The site on this N-acetyltransferase from Eubacteriales posed a mixed chemical problem: aromatic and aliphatic side chains lay among amides and charged groups, so a binder had to cover greasy surface without leaving polar atoms unpaired. All structures and binding effects here were computed, not measured, and may be mistaken.

Target sequence: MNSQRSTVRIKKETLEGDYMVRALRSKDLESVMEIWRNTNIQAHSFITEDYWNNNYNLVKEILPQAEVYIYETKGRIQGFIGIDSGYIAGLFVLQEEQSKGVGQALVEVVKEQYNQLSLKVYEKNIKAISFYKKQGFNKQSKAIDESTGEVEIFMVWEK

Starting minibinder, 85 residues: GEEERKELQKLLKEEEKLGKEILKKAKEAYKNGEISEEVFKEILRGLARIFASKIPMKEDVDPKFAREILEELEELKKKAEEKKQ

Co-folded model of the target and the binder:
Amino acid sequence: MNSQRSTVRIKKETLEGDYMVRALRSKDLESVMEIWRNTNIQAHSFITEDYWNNNYNLVKEILPQAEVYIYETKGRIQGFIGIDSGYIAGLFVLQEEQSKGVGQALVEVVKEQYNQLSLKVYEKNIKAISFYKKQGFNKQSKAIDESTGEVEIFMVWEK
Amino acid sequence: GEEERKELQKLLKEEEKLGKEILKKAKEAYKNGEISEEVFKEILRGLARIFASKIPMKEDVDPKFAREILEELEELKKKAEEKKQ
Repeated sequence: MNSQRSTVRIKKETLEGDYMVRALRSKDLESVMEIWRNTNIQAHSFITEDYWNNNYNLVKEILPQAEVYIYETKGRIQGFIGIDSGYIAGLFVLQEEQSKGVGQALVEVVKEQYNQLSLKVYEKNIKAISFYKKQGFNKQSKAIDESTGEVEIFMVWEK
Repeated sequence: GEEERKELQKLLKEEEKLGKEILKKAKEAYKNGEISEEVFKEILRGLARIFASKIPMKEDVDPKFAREILEELEELKKKAEEKKQ
């Protein structure tokens, strides 16, 4: 199946220099997977590093099947977003680059590609909820994730 | 406690094993034409949600957030009960 999304490129300038949001290429996969692993290890200190290492190959096989955009500055990937048919499967930004607009830039690119976006986020993740609310997402429903016992919020954005 | 941690670790290993099995089966079924691209992507979306975006329970959850979650759960419960009249 031909993917038209692989041709998407957005280049913008800042005081610190140019950045680019573009589709994932095969050469990027190792860097993206390191971001995935490291951000999860940092965010979930109560889970052993082995969990993320053991699932590394599974996620590496899954991500290329989704629509993935990366945020890049001077050849360094600083974050990425994974989309599947309007569902945001994940948004990952290097910890030292958070609060610098990387996440917003990634979301803006997918908003240009879709009329509706959705995602799930644990209710206790106040920072993520606040971030997505600022991007125009609204809470639609809640459910308990049976595998964790935590409440997940389903959020939707419409153009 | 230690017993809760052991049970969580066991469940996570079972989830990992099942996830790998599901991915393998879905890829084979899609390659063989047994499931559509739409169904294949639905399966991958579910796997990504579980394994790429999952936020496991924290031991040090702030009590303030826990109370807020309980309040929102009670509000959703009330809404579900009232709307099903």

Each mutant was made from, and compared with, the best design so far, called the template.

## Asp60 to Pro

Binder Asp60 sat in a loop, with unknown contacts because the starting design could not be placed reliably on the target. Proline left the predicted stability of the complex about the same, and the placement stayed uncertain.

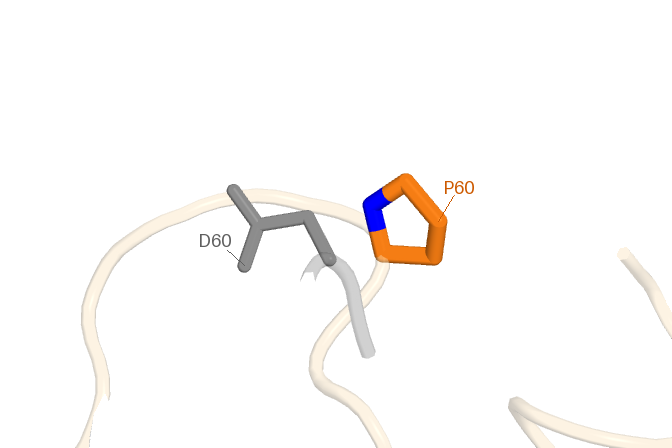
Asp60 to Pro, with the old binder overlaid on the new pose, the old side chain gray and the new orange; target residues, blue elsewhere, were too distant to draw. Throughout, dashed lines are the polar contacts of just the one model drawn; the discussion ignores those that don't recur across predictions.

## Arg49 to Leu

Arg49, in binder helix 2, had no assignable partner. Leucine was predicted to destabilize the complex. It removed a positive charge, but no trustworthy pose showed whether that mattered.

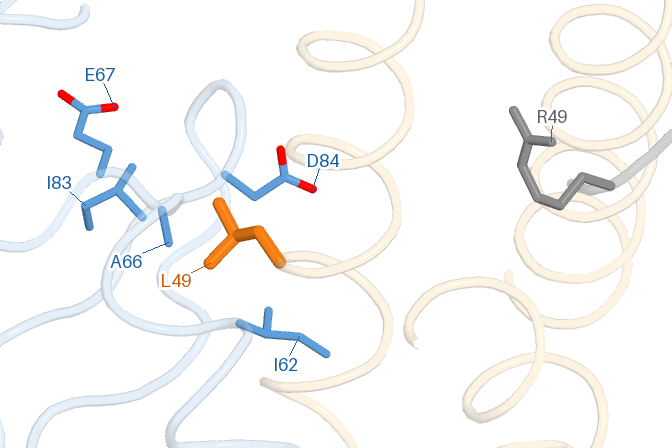
Arg49 to Leu, overlaid near target Ile62, Ala66, Glu67 and Asp84.

## Lys20 to Ala

Alanine shortened Lys20 in binder helix 1, whose contacts were also unresolved. The prediction was a less stable complex. The mutant remained poorly placed, though losing the long polar side chain may have cost a potential hydrogen bond.

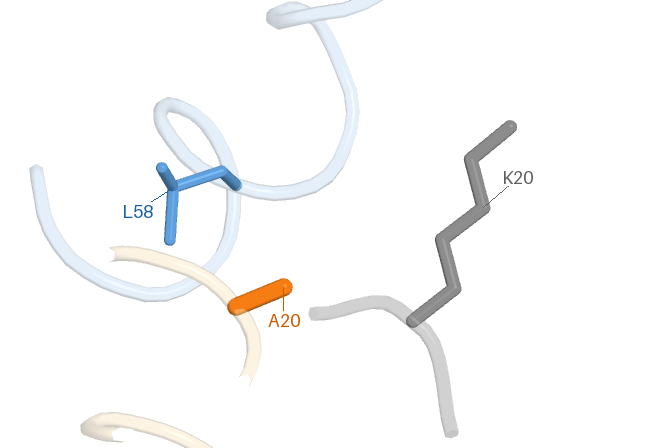
Lys20 to Ala, overlaid near target Leu58.

## Leu76 to Asp

Leu76 lay in binder helix 3, with no known target contact. Aspartate was predicted to be destabilizing. No clear binding mode emerged, but this short, charged residue may have suited the helix poorly.

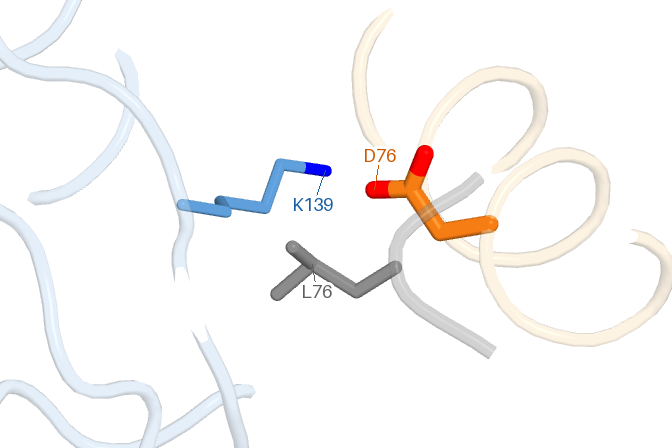
Leu76 to Asp, overlaid near target Lys139.

## Met57 to Trp

Tryptophan replaced Met57 at the end of binder helix 2, where contacts were still undefined. Computed stability hardly moved, and the larger side chain did not settle the binder's position.

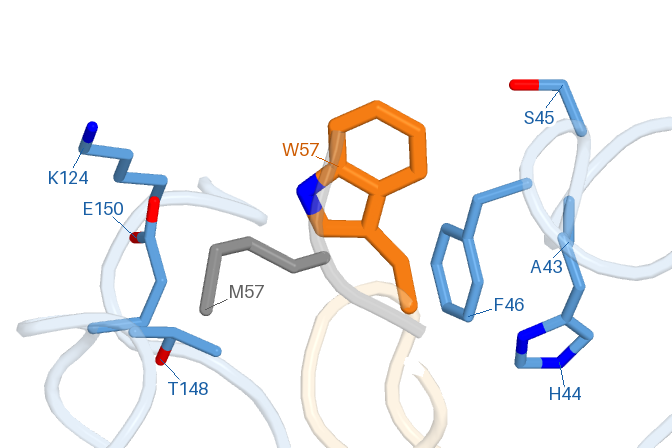
Met57 to Trp near target His44, Phe46, Lys124 and Glu150.

## Leu76 to Phe

Binder Leu76, still without known partners, became an aromatic residue. This was predicted to destabilize the complex, and the pose remained doubtful. Since aspartate had also fared worse, leucine's shape may have mattered to the binder's own packing.

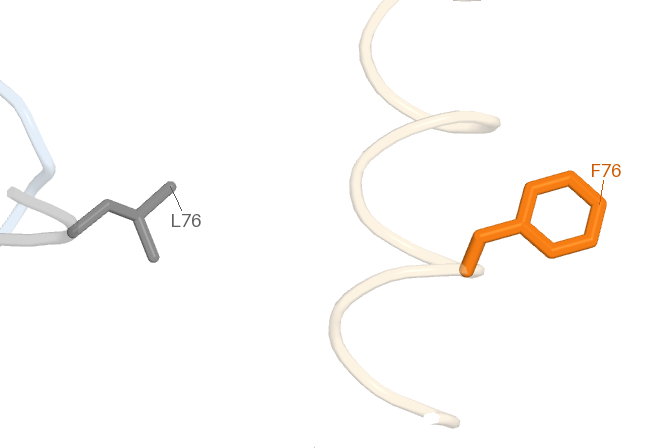
Leu76 to Phe, overlaid, with no target residue near enough to draw.

## Arg49 to Gln

Glutamine put a neutral, polar side chain at binder Arg49, whose contacts remained unknown. Destabilization was predicted, again without a dependable pose. Together with the leucine result, this suggested a role for arginine's charge or reach.

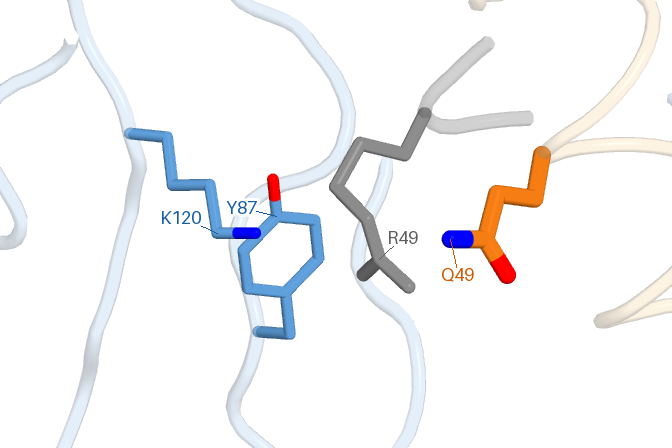
Arg49 to Gln near target Tyr87 and Lys120.

## Glu15 to Ile

Glu15, in binder helix 1, likewise had no established contacts. Isoleucine was predicted to stabilize the complex greatly, and this mutant became the template. Ile15 only grazed target Tyr51, too little to explain the gain. Removing a charge beside the aromatic surface, or improving the binder's internal packing, may have contributed.

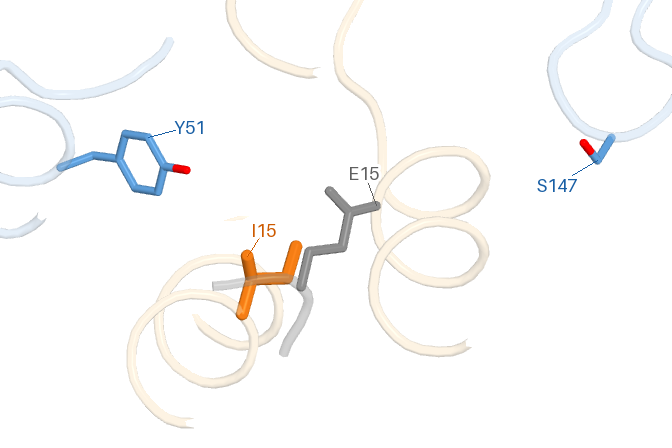
Glu15 to Ile near target Tyr51 and Ser147.

## Asp62 to Thr

Binder loop residue Asp62 made no lasting contact with the target. Threonine brought a large predicted stabilization and joined Ile15 in the template. Thr62 hydrogen-bonded to the backbone of target Ser147, so a neutral hydroxyl probably suited this acid-flanked target loop better than a carboxylate. Elsewhere, binder Arg45 came to rest against target Gln65, while binder Pro56 left target Asn40.

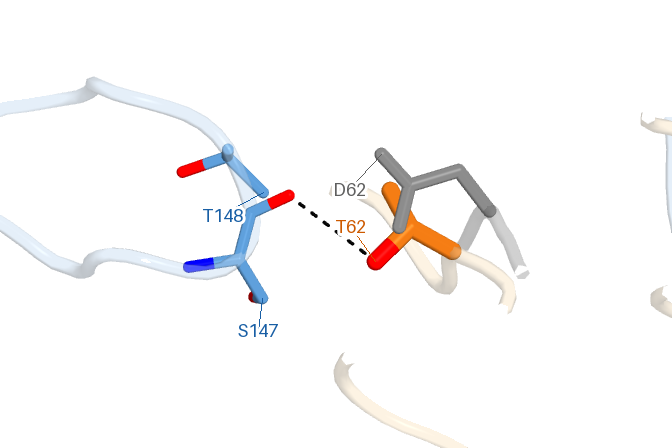
Asp62 to Thr beside target Ser147 and Thr148.

## Arg45 to Lys

Arg45, in binder helix 2, lay against target Gln65. Lysine made no appreciable difference to predicted stability, so arginine stayed. Lys45 scarcely reached Gln65, suggesting that this contact contributed little.

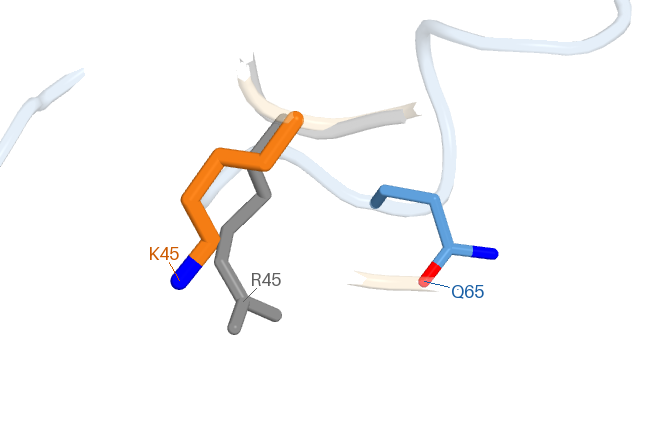
Arg45 to Lys beside target Gln65.

## Ala48 to Glu

Ala48, also in binder helix 2, touched target Ile62. With glutamate, the modelled complex was about as stable, and the template was kept. Glu48 contacted target Ile62 and Ala66. Binder Phe51 and Pro56 picked up target Asn55 and Trp36, respectively, while binder Arg49 lost target Asp84. The added packing may have been offset by placing a charge against nonpolar surface.

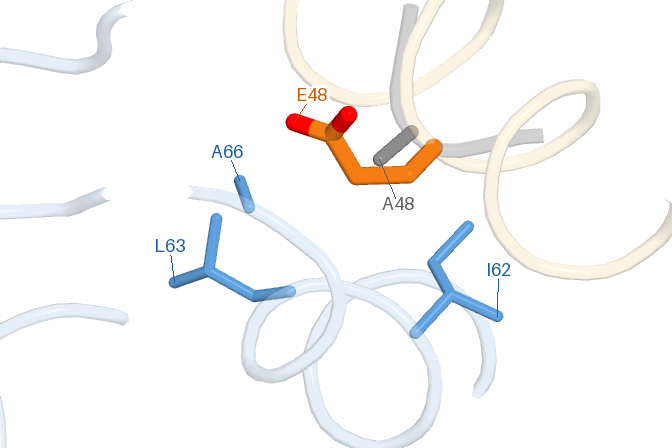
Ala48 to Glu near target Ile62, Leu63 and Ala66.

## Phe51 to Met

Phe51 in binder helix 2 rested on target Leu58. Methionine was predicted to be roughly neutral and was not carried forward. It kept the Leu58 contact, so an aromatic ring seemed unnecessary. New contacts from binder Lys41 to target Gln65, and from binder Ala52 and Pro56 to target Trp36, brought no net benefit.

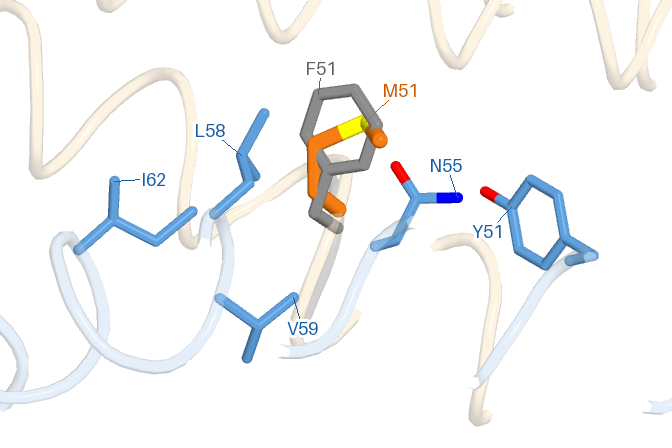
Phe51 to Met near target Asn55, Leu58, Val59 and Ile62.

## Glu16 to Pro

Glu16, in binder helix 1, leaned against target Asn55. Proline was predicted to destabilize the complex severely. Pro16 touched target Tyr51 and Asn55, and binder Pro56 regained target Asn40, so the contacts did not explain the loss. Proline lacks a backbone amide hydrogen and probably disrupted the helix.

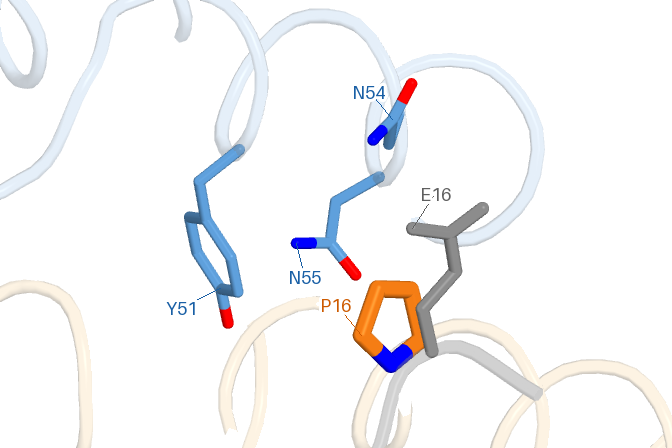
Glu16 to Pro near target Tyr51, Asn54 and Asn55.

## Leu12 to Trp

Leu12 in binder helix 1 packed against target Ile47 and Tyr51. A large destabilization was predicted for tryptophan. Trp12 kept only Tyr51, and the binder shifted: its Lys20, Arg45 and Ala48 lost target Asn54, Gln65 and Ile62, respectively. Contacts gained with target Asn55, Val59 and Ser147 did not compensate. The indole was probably too bulky for the space.

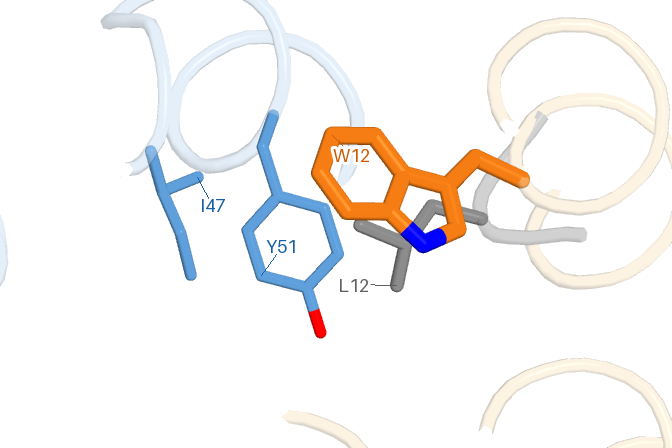
Leu12 to Trp beside target Ile47 and Tyr51.

## Ser53 to Phe

Ser53, in binder helix 2, touched target Ala89 and hydrogen-bonded to its backbone. Phenylalanine was predicted to stabilize the complex and entered the template. The ring gave up that bond but nestled among target Leu63, Gly82, Ala89 and Phe92, and filling this hydrophobic pocket likely outweighed the loss. The backbone of binder Ala52 also hydrogen-bonded to target Trp36, and binder Pro56 met target Trp36 and Asn40, although binder Ile55 left target Tyr51.

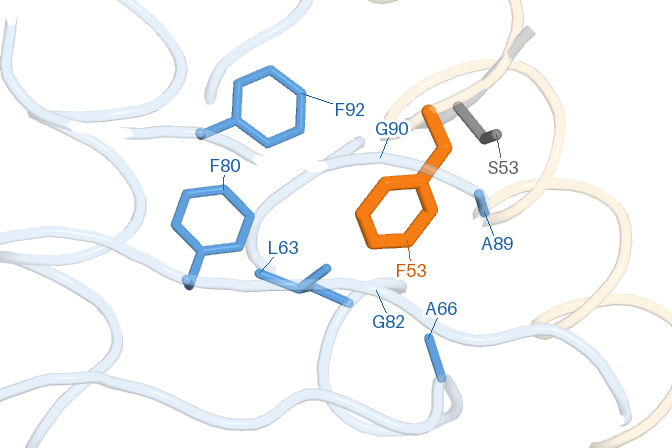
Ser53 to Phe among target Leu63, Phe80, Gly82, Ala89 and Phe92.

## Glu16 to His

Binder Glu16 now contacted target Asn54 and Asn55. Histidine left predicted stability essentially unchanged and was not adopted. It kept both contacts and hydrogen-bonded to Asn55, while binder Phe51 and Ile55 gained target Asn55 and Tyr51, respectively. Binder Lys20 lost its bond to the backbone of target Asn54, perhaps cancelling those gains. Histidine's tolerance suggested that proline's penalty had come from backbone strain rather than lost charge.

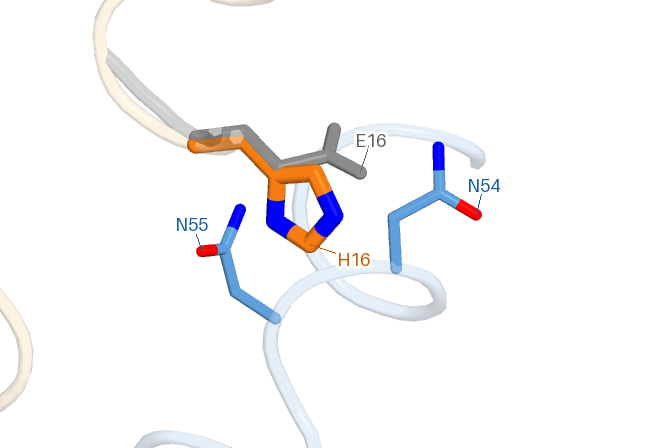
Glu16 to His beside target Asn54 and Asn55.

## The resulting design

The best design combined Glu15 to Ile, Asp62 to Thr and Ser53 to Phe. It was predicted to form a far more stable complex than the start, with a confidently modelled interface.

Final sequence: GEEERKELQKLLKEIEKLGKEILKKAKEAYKNGEISEEVFKEILRGLARIFAFKIPMKEDVTPKFAREILEELEELKKKAEEKKQ

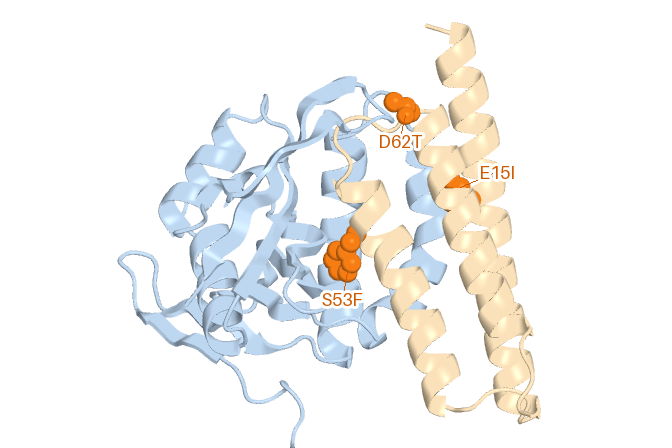
The final complex, with the target pale blue, the binder pale orange and side chains differing from the start as orange spheres.

## What the predictions favored

The modelled interface had a nonpolar center. Binder Phe53 occupied the pocket by target Leu63 and Phe92, with binder Pro56 and Met57 also against Phe92. Binder Leu23, Leu47, Ala48 and Phe51 covered the target's Leu58 and Ile62 patch, and binder Leu12 spanned target Ile47 and Tyr51.

Polar contacts surrounded this center. Binder Lys20 and Thr62 bonded to the target backbone at Asn54 and Ser147. Binder Lys27, Lys58 and Asp60 formed salt bridges with target Glu61, Asp145 and Lys124, respectively, though none was tested in a settled pose, and Asp60 also lay near the like charge of target Glu150.

On the binder, the predictions favored isoleucine over glutamate at 15, a neutral hydrogen-bonding side chain at 62, a large hydrophobic one at 53 and a medium aliphatic one at 12. Positions 45, 48 and 51 tolerated the substitutions tried, and 16 accepted histidine. The predictions argued strongly against proline at 16 and tryptophan at 12 and, with less structural support, against replacing Lys20, Arg49 or Leu76.